Client: The target is a Roadblock/LAMTOR2 domain-containing protein from Cyanobacteriota: MAINTQKLGNVLQNFVSITSNVQGAAMVTTDGLPLASCLPGSMDEERVSAMSAAMLSLGERIGRELGRGEMDRVYIHGQEGFSILTSCGADAVFLVLADKEAKQGVLMLEIKRALTELMLILS

The starting nanobody is: EVQLLESGGGEVQPGGSLRLSCAASGFTFSDYFMSWYRQAPGKQREWVSTISYTGYTAYAESVKGRFTISRDNAKNTLYLQMSSLRAEDTAVYYCAKIKEYGIGRNVGDADYWGQGTLVTVKP

Consultant: Every structure and change in binding described here is a prediction, not a measurement.

Client: Numbering each chain sequentially, what does mutating the binder's tyrosine 56 to glycine do?

Consultant: It is expected to reduce affinity sharply. In CDR2, Tyr56 lies against the target's Lys7, Val11, Glu117 and Ile121. Glycine leaves no reliable binding pose, probably because the ring bridging those helical residues is gone. The starting design remains our template, the best so far.

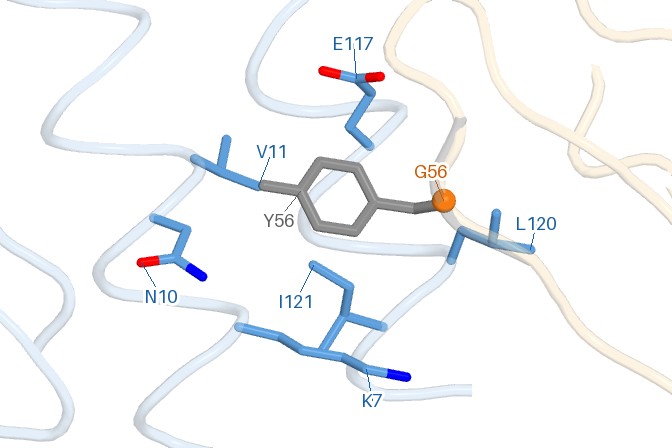
Tyrosine 56 to glycine is overlaid on the earlier pose, with the old residue gray, the new orange, and target residues including Lys7, Val11, Glu117 and Ile121 blue. The close-ups each come from a single predicted structure, whose polar contacts are dashed; the text follows the consensus of the predictions, so the two can differ.

Client: What about aspartate 31 to arginine with tyrosine 101 to phenylalanine?

Consultant: This step ranks higher and becomes the template. In CDR1, Asp31 only grazes target Arg113, whereas Arg31 makes a backbone hydrogen bond to it, despite their like charges. In CDR3, Phe101 extends the ring's contact from target Lys112 to Leu109 and Arg113. Binder Arg105 also gains a hydrogen bond to target Ser123. This step cannot apportion credit between the mutations.

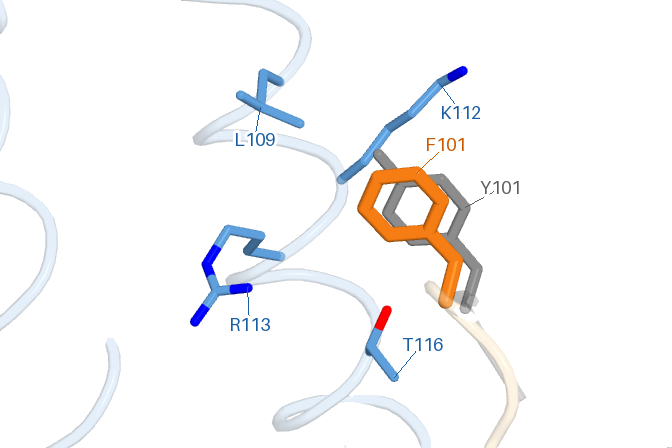
Tyrosine 101 to phenylalanine is shown with target Leu109, Lys112, Arg113 and Thr116.

Client: And phenylalanine 33 to asparagine with phenylalanine 101 to tryptophan?

Consultant: The predicted effect is strongly negative. Phe33 in CDR1 rests on target Thr116, Glu117 and Leu120, while Asn33 merely brushes Thr116. Trp101 keeps the same partners, so the lost ring at 33 is the likelier cause. Neither mutation is kept.

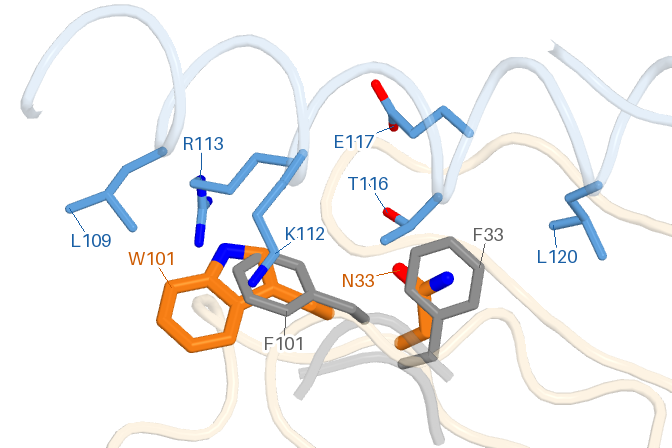
Phenylalanine 33 to asparagine and phenylalanine 101 to tryptophan appear with target residues including Lys112, Thr116 and Leu120.

Client: How does phenylalanine 101 to isoleucine fare?

Consultant: It ranks lower than the template. Ile101 still meets target Lys112 and Arg113 but loses Leu109, suggesting that a ring's reach helps. Binder Thr50 and Ala58 also lose their packing against target Leu120, as does Arg105 against Ser123.

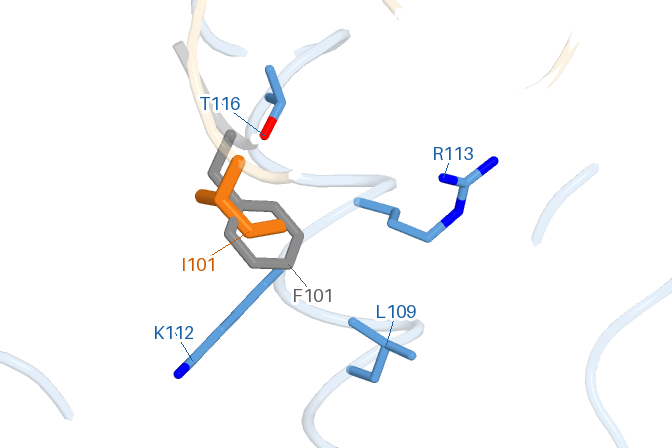
Phenylalanine 101 to isoleucine is shown beside target Leu109, Lys112, Arg113 and Thr116.

Client: What happens with serine 52 to valine plus glutamate 100 to lysine?

Consultant: Predicted affinity falls steeply, and no dependable pose emerges. Ser52 in CDR2 hydrogen-bonds to target Glu117, which valine's side chain cannot do. Glu100 in CDR3 hardly meets target Leu109, so the lost hydroxyl is the clearer suspect, though the charge reversal may contribute.

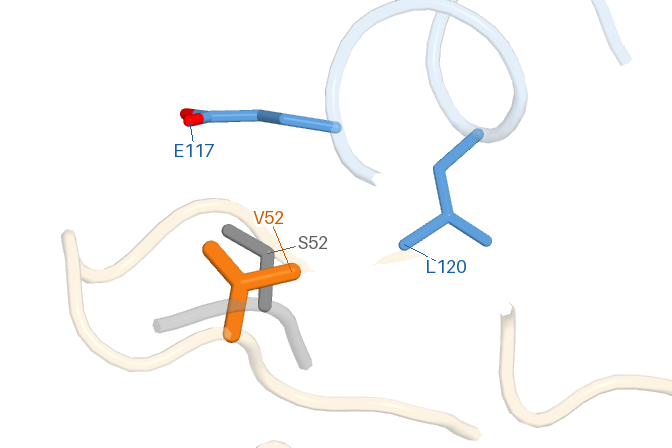
Serine 52 to valine appears with target Glu117 and Leu120.

Client: And glutamate 100 to isoleucine?

Consultant: The predicted effect is neutral, so the template stands. A glancing contact with target Leu109 gives way to no lasting contact, suggesting that this side chain contributes little.

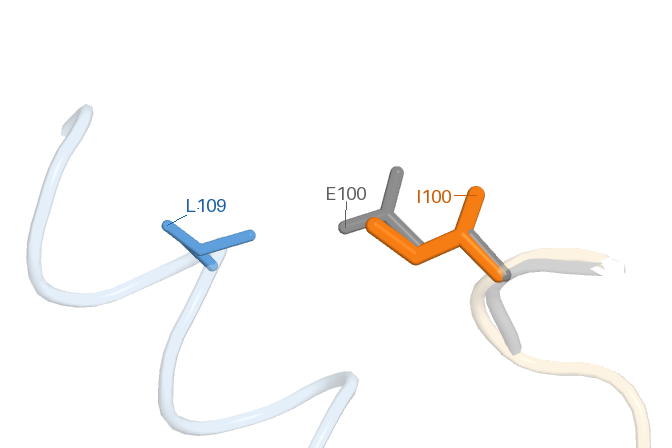
Glutamate 100 to isoleucine is drawn with target Leu109.

Client: What of tyrosine 53 to asparagine with arginine 105 to tyrosine?

Consultant: That pair ranks far lower and is dropped. Tyr53 in CDR2 lies against target Arg113 and Glu117, and Arg105 in CDR3 bonds to target Ser123. The variant cannot be placed reliably, and this step alone cannot say which mutation is responsible.

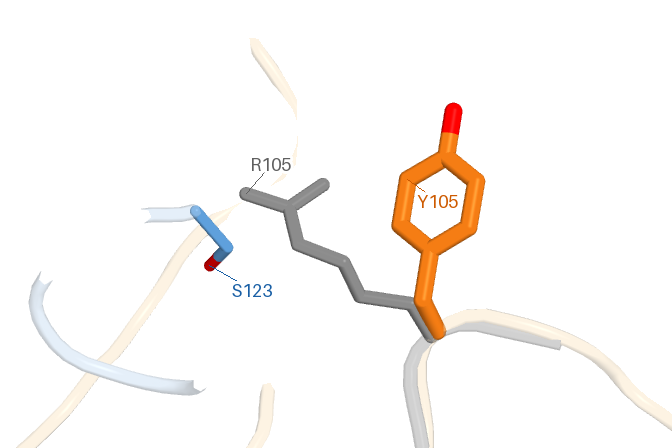
Arginine 105 to tyrosine is overlaid on the earlier pose beside target Ser123.

Client: How about phenylalanine 33 to tyrosine?

Consultant: It is expected to reduce affinity greatly. Phenylalanine's fit against target Thr116, Glu117 and Leu120 gives way to an uncertain pose. Only a hydroxyl is added, so the site may lack room or a partner for that polar group.

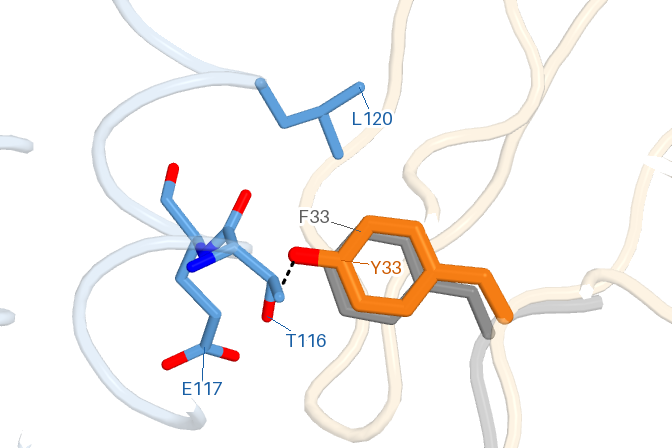
Phenylalanine 33 to tyrosine appears with target Thr116, Glu117 and Leu120.

Client: What does glycine 102 to tyrosine do?

Consultant: It ranks about level with the template and is not adopted. Either residue at this CDR3 position only skims target Thr116, so the added ring apparently finds nothing useful to cover.

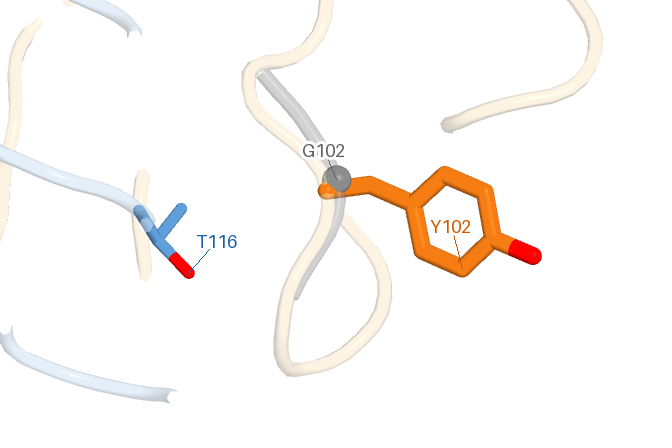
Glycine 102 to tyrosine is shown with target Thr116.

Client: And arginine 105 to tyrosine by itself?

Consultant: This mutation is expected to enhance affinity, and it joins the template. Like arginine, tyrosine contacts and hydrogen-bonds to the target's terminal Ser123, while binder Thr50 and Ala58 lose packing against target Leu120. These contacts do not explain the gain. The result does suggest that the earlier pair suffers from losing Tyr53.

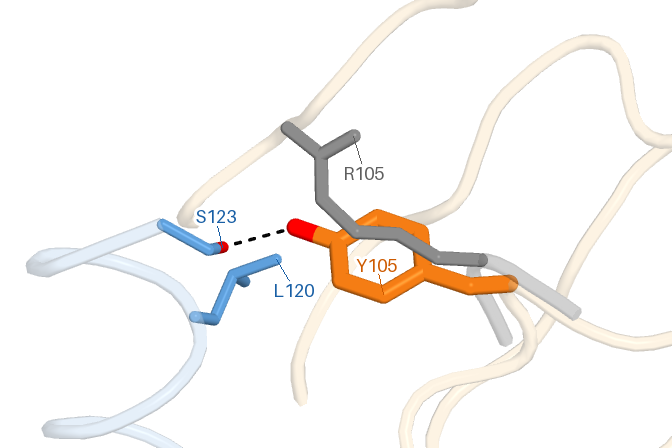
Arginine 105 to tyrosine is drawn with target Leu120 and Ser123.

Client: What about threonine 50 to phenylalanine with threonine 54 to aspartate?

Consultant: This CDR2 pair ranks far lower, without a credible pose. Thr54 holds target Glu117 through backbone and side-chain hydrogen bonds, and aspartate would probably repel that carboxylate. Thr50 only grazes target Leu120, but a bulky ring there could also interfere.

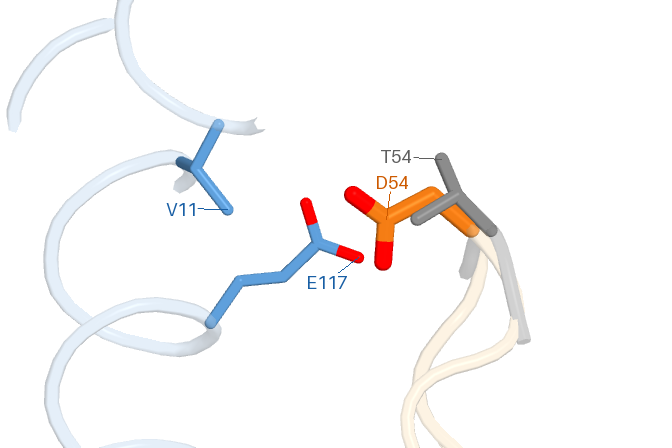
Threonine 54 to aspartate is overlaid on the earlier pose with target Val11 and Glu117.

Client: How does threonine 50 to asparagine compare with the template?

Consultant: Its predicted effect is strongly negative. Both residues scarcely reach target Leu120, so direct contacts offer no explanation. Elsewhere, binder Ile103 leaves Leu120 for target Thr116, and binder Tyr53 gains a hydrogen bond to Thr116. Thr50 may therefore help position its neighbours.

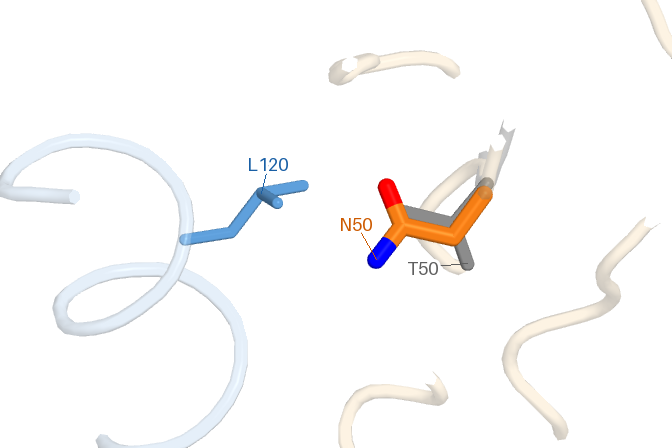
Threonine 50 to asparagine appears beside target Leu120.

Client: And phenylalanine 33 to leucine?

Consultant: A large reduction in affinity is expected. Leu33 loses target Glu117 and only brushes Thr116 and Leu120. Binder Thr54 also loses packing against Glu117, although Thr50 settles against Leu120 and Tyr53 bonds to Thr116. Hydrophobicity alone seems insufficient without phenylalanine's size and flat shape.

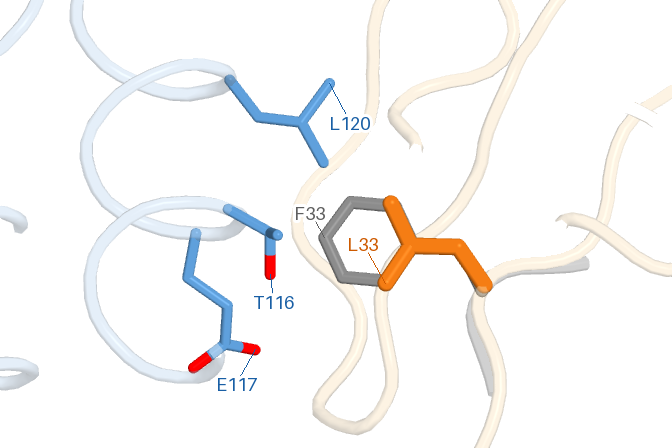
Phenylalanine 33 to leucine is shown with target Thr116, Glu117 and Leu120.

Client: What comes of threonine 54 to tyrosine with isoleucine 103 to tyrosine?

Consultant: The step ranks far lower, and its pose is unresolved. In the template, Thr54 bonds to target Glu117, and Ile103 in CDR3 sits against target Met119 and Leu120. Larger rings might disrupt either site, and their effects cannot be separated.

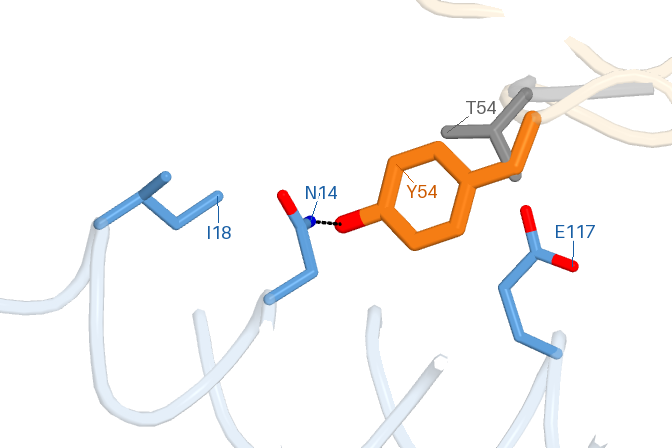
Threonine 54 to tyrosine appears with target Asn14, Ile18 and Glu117.

Client: How about phenylalanine 33 to tryptophan with tyrosine 56 to aspartate?

Consultant: The predicted effect is heavily negative, with no trustworthy pose. Tryptophan may crowd the site at target Thr116, Glu117 and Leu120. Aspartate removes the ring covering target Val11 and Ile121 and brings negative charge near Glu117. Either could be responsible, and the template is unchanged.

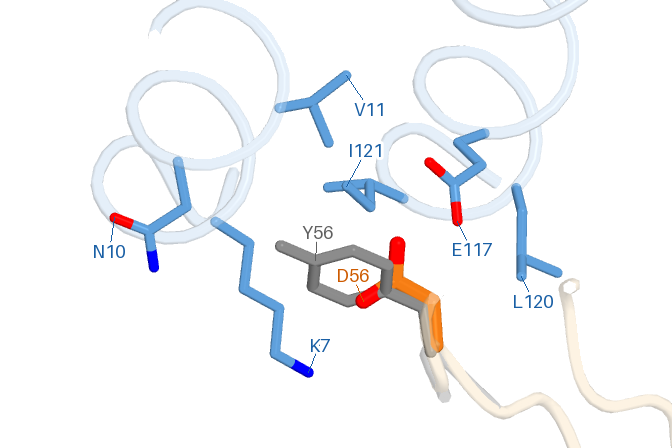
Tyrosine 56 to aspartate is overlaid on the earlier pose with target residues including Lys7, Val11, Glu117 and Ile121.

Client: And arginine 31 to aspartate?

Consultant: This reversal is expected to reduce affinity sharply, so Arg31 stays. Its backbone hydrogen bond to target Arg113 gives way to an uncertain pose. Arginine thus appears important in this template, but the reason is unclear: simple charge pairing would favor aspartate, and the starting design does dock with Asp31.

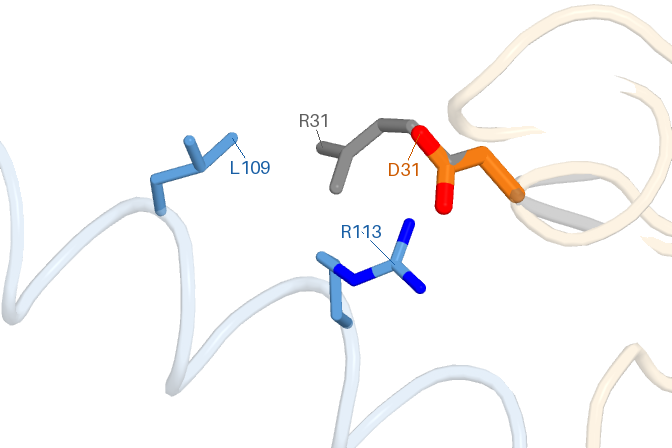
Arginine 31 to aspartate is overlaid on the earlier pose with target Leu109 and Arg113.

Client: Which design comes out best overall?

Consultant: The one combining aspartate 31 to arginine, tyrosine 101 to phenylalanine and arginine 105 to tyrosine. It ranks far higher than the start, and its interface is predicted with confidence.

Its sequence is: EVQLLESGGGEVQPGGSLRLSCAASGFTFSRYFMSWYRQAPGKQREWVSTISYTGYTAYAESVKGRFTISRDNAKNTLYLQMSSLRAEDTAVYYCAKIKEFGIGYNVGDADYWGQGTLVTVKP

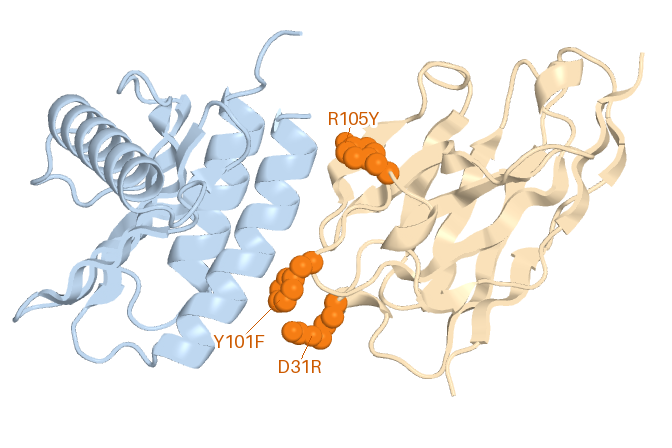
The final complex shows the target in pale blue and the binder in pale orange, with side chains that differ from the start as orange spheres.

Client: So what does this target want from a binder?

Consultant: The predictions favor hydrogen bonds to target Glu117 from the binder's small Ser52 and Thr54, surrounded by the rings of Phe33, Tyr53 and Tyr56. Position 33 looks especially selective, since even tyrosine and leucine rank far lower. They also favor Arg31 near target Arg113, Phe101 against Lys112 and Arg113, the hydrophobic Ile103 against Met119 and Leu120, and Tyr105 at Ser123. Support for binder positions 52, 53, 54 and 103 comes only from contacts and paired mutations.

The single mutations at binder positions 100 and 102 make little predicted difference. The predictions argue against removing interface rings, placing acidic side chains near target Glu117, enlarging its small hydrogen-bonding partners, or assuming that a lightly contacting residue such as binder Thr50 is free to change.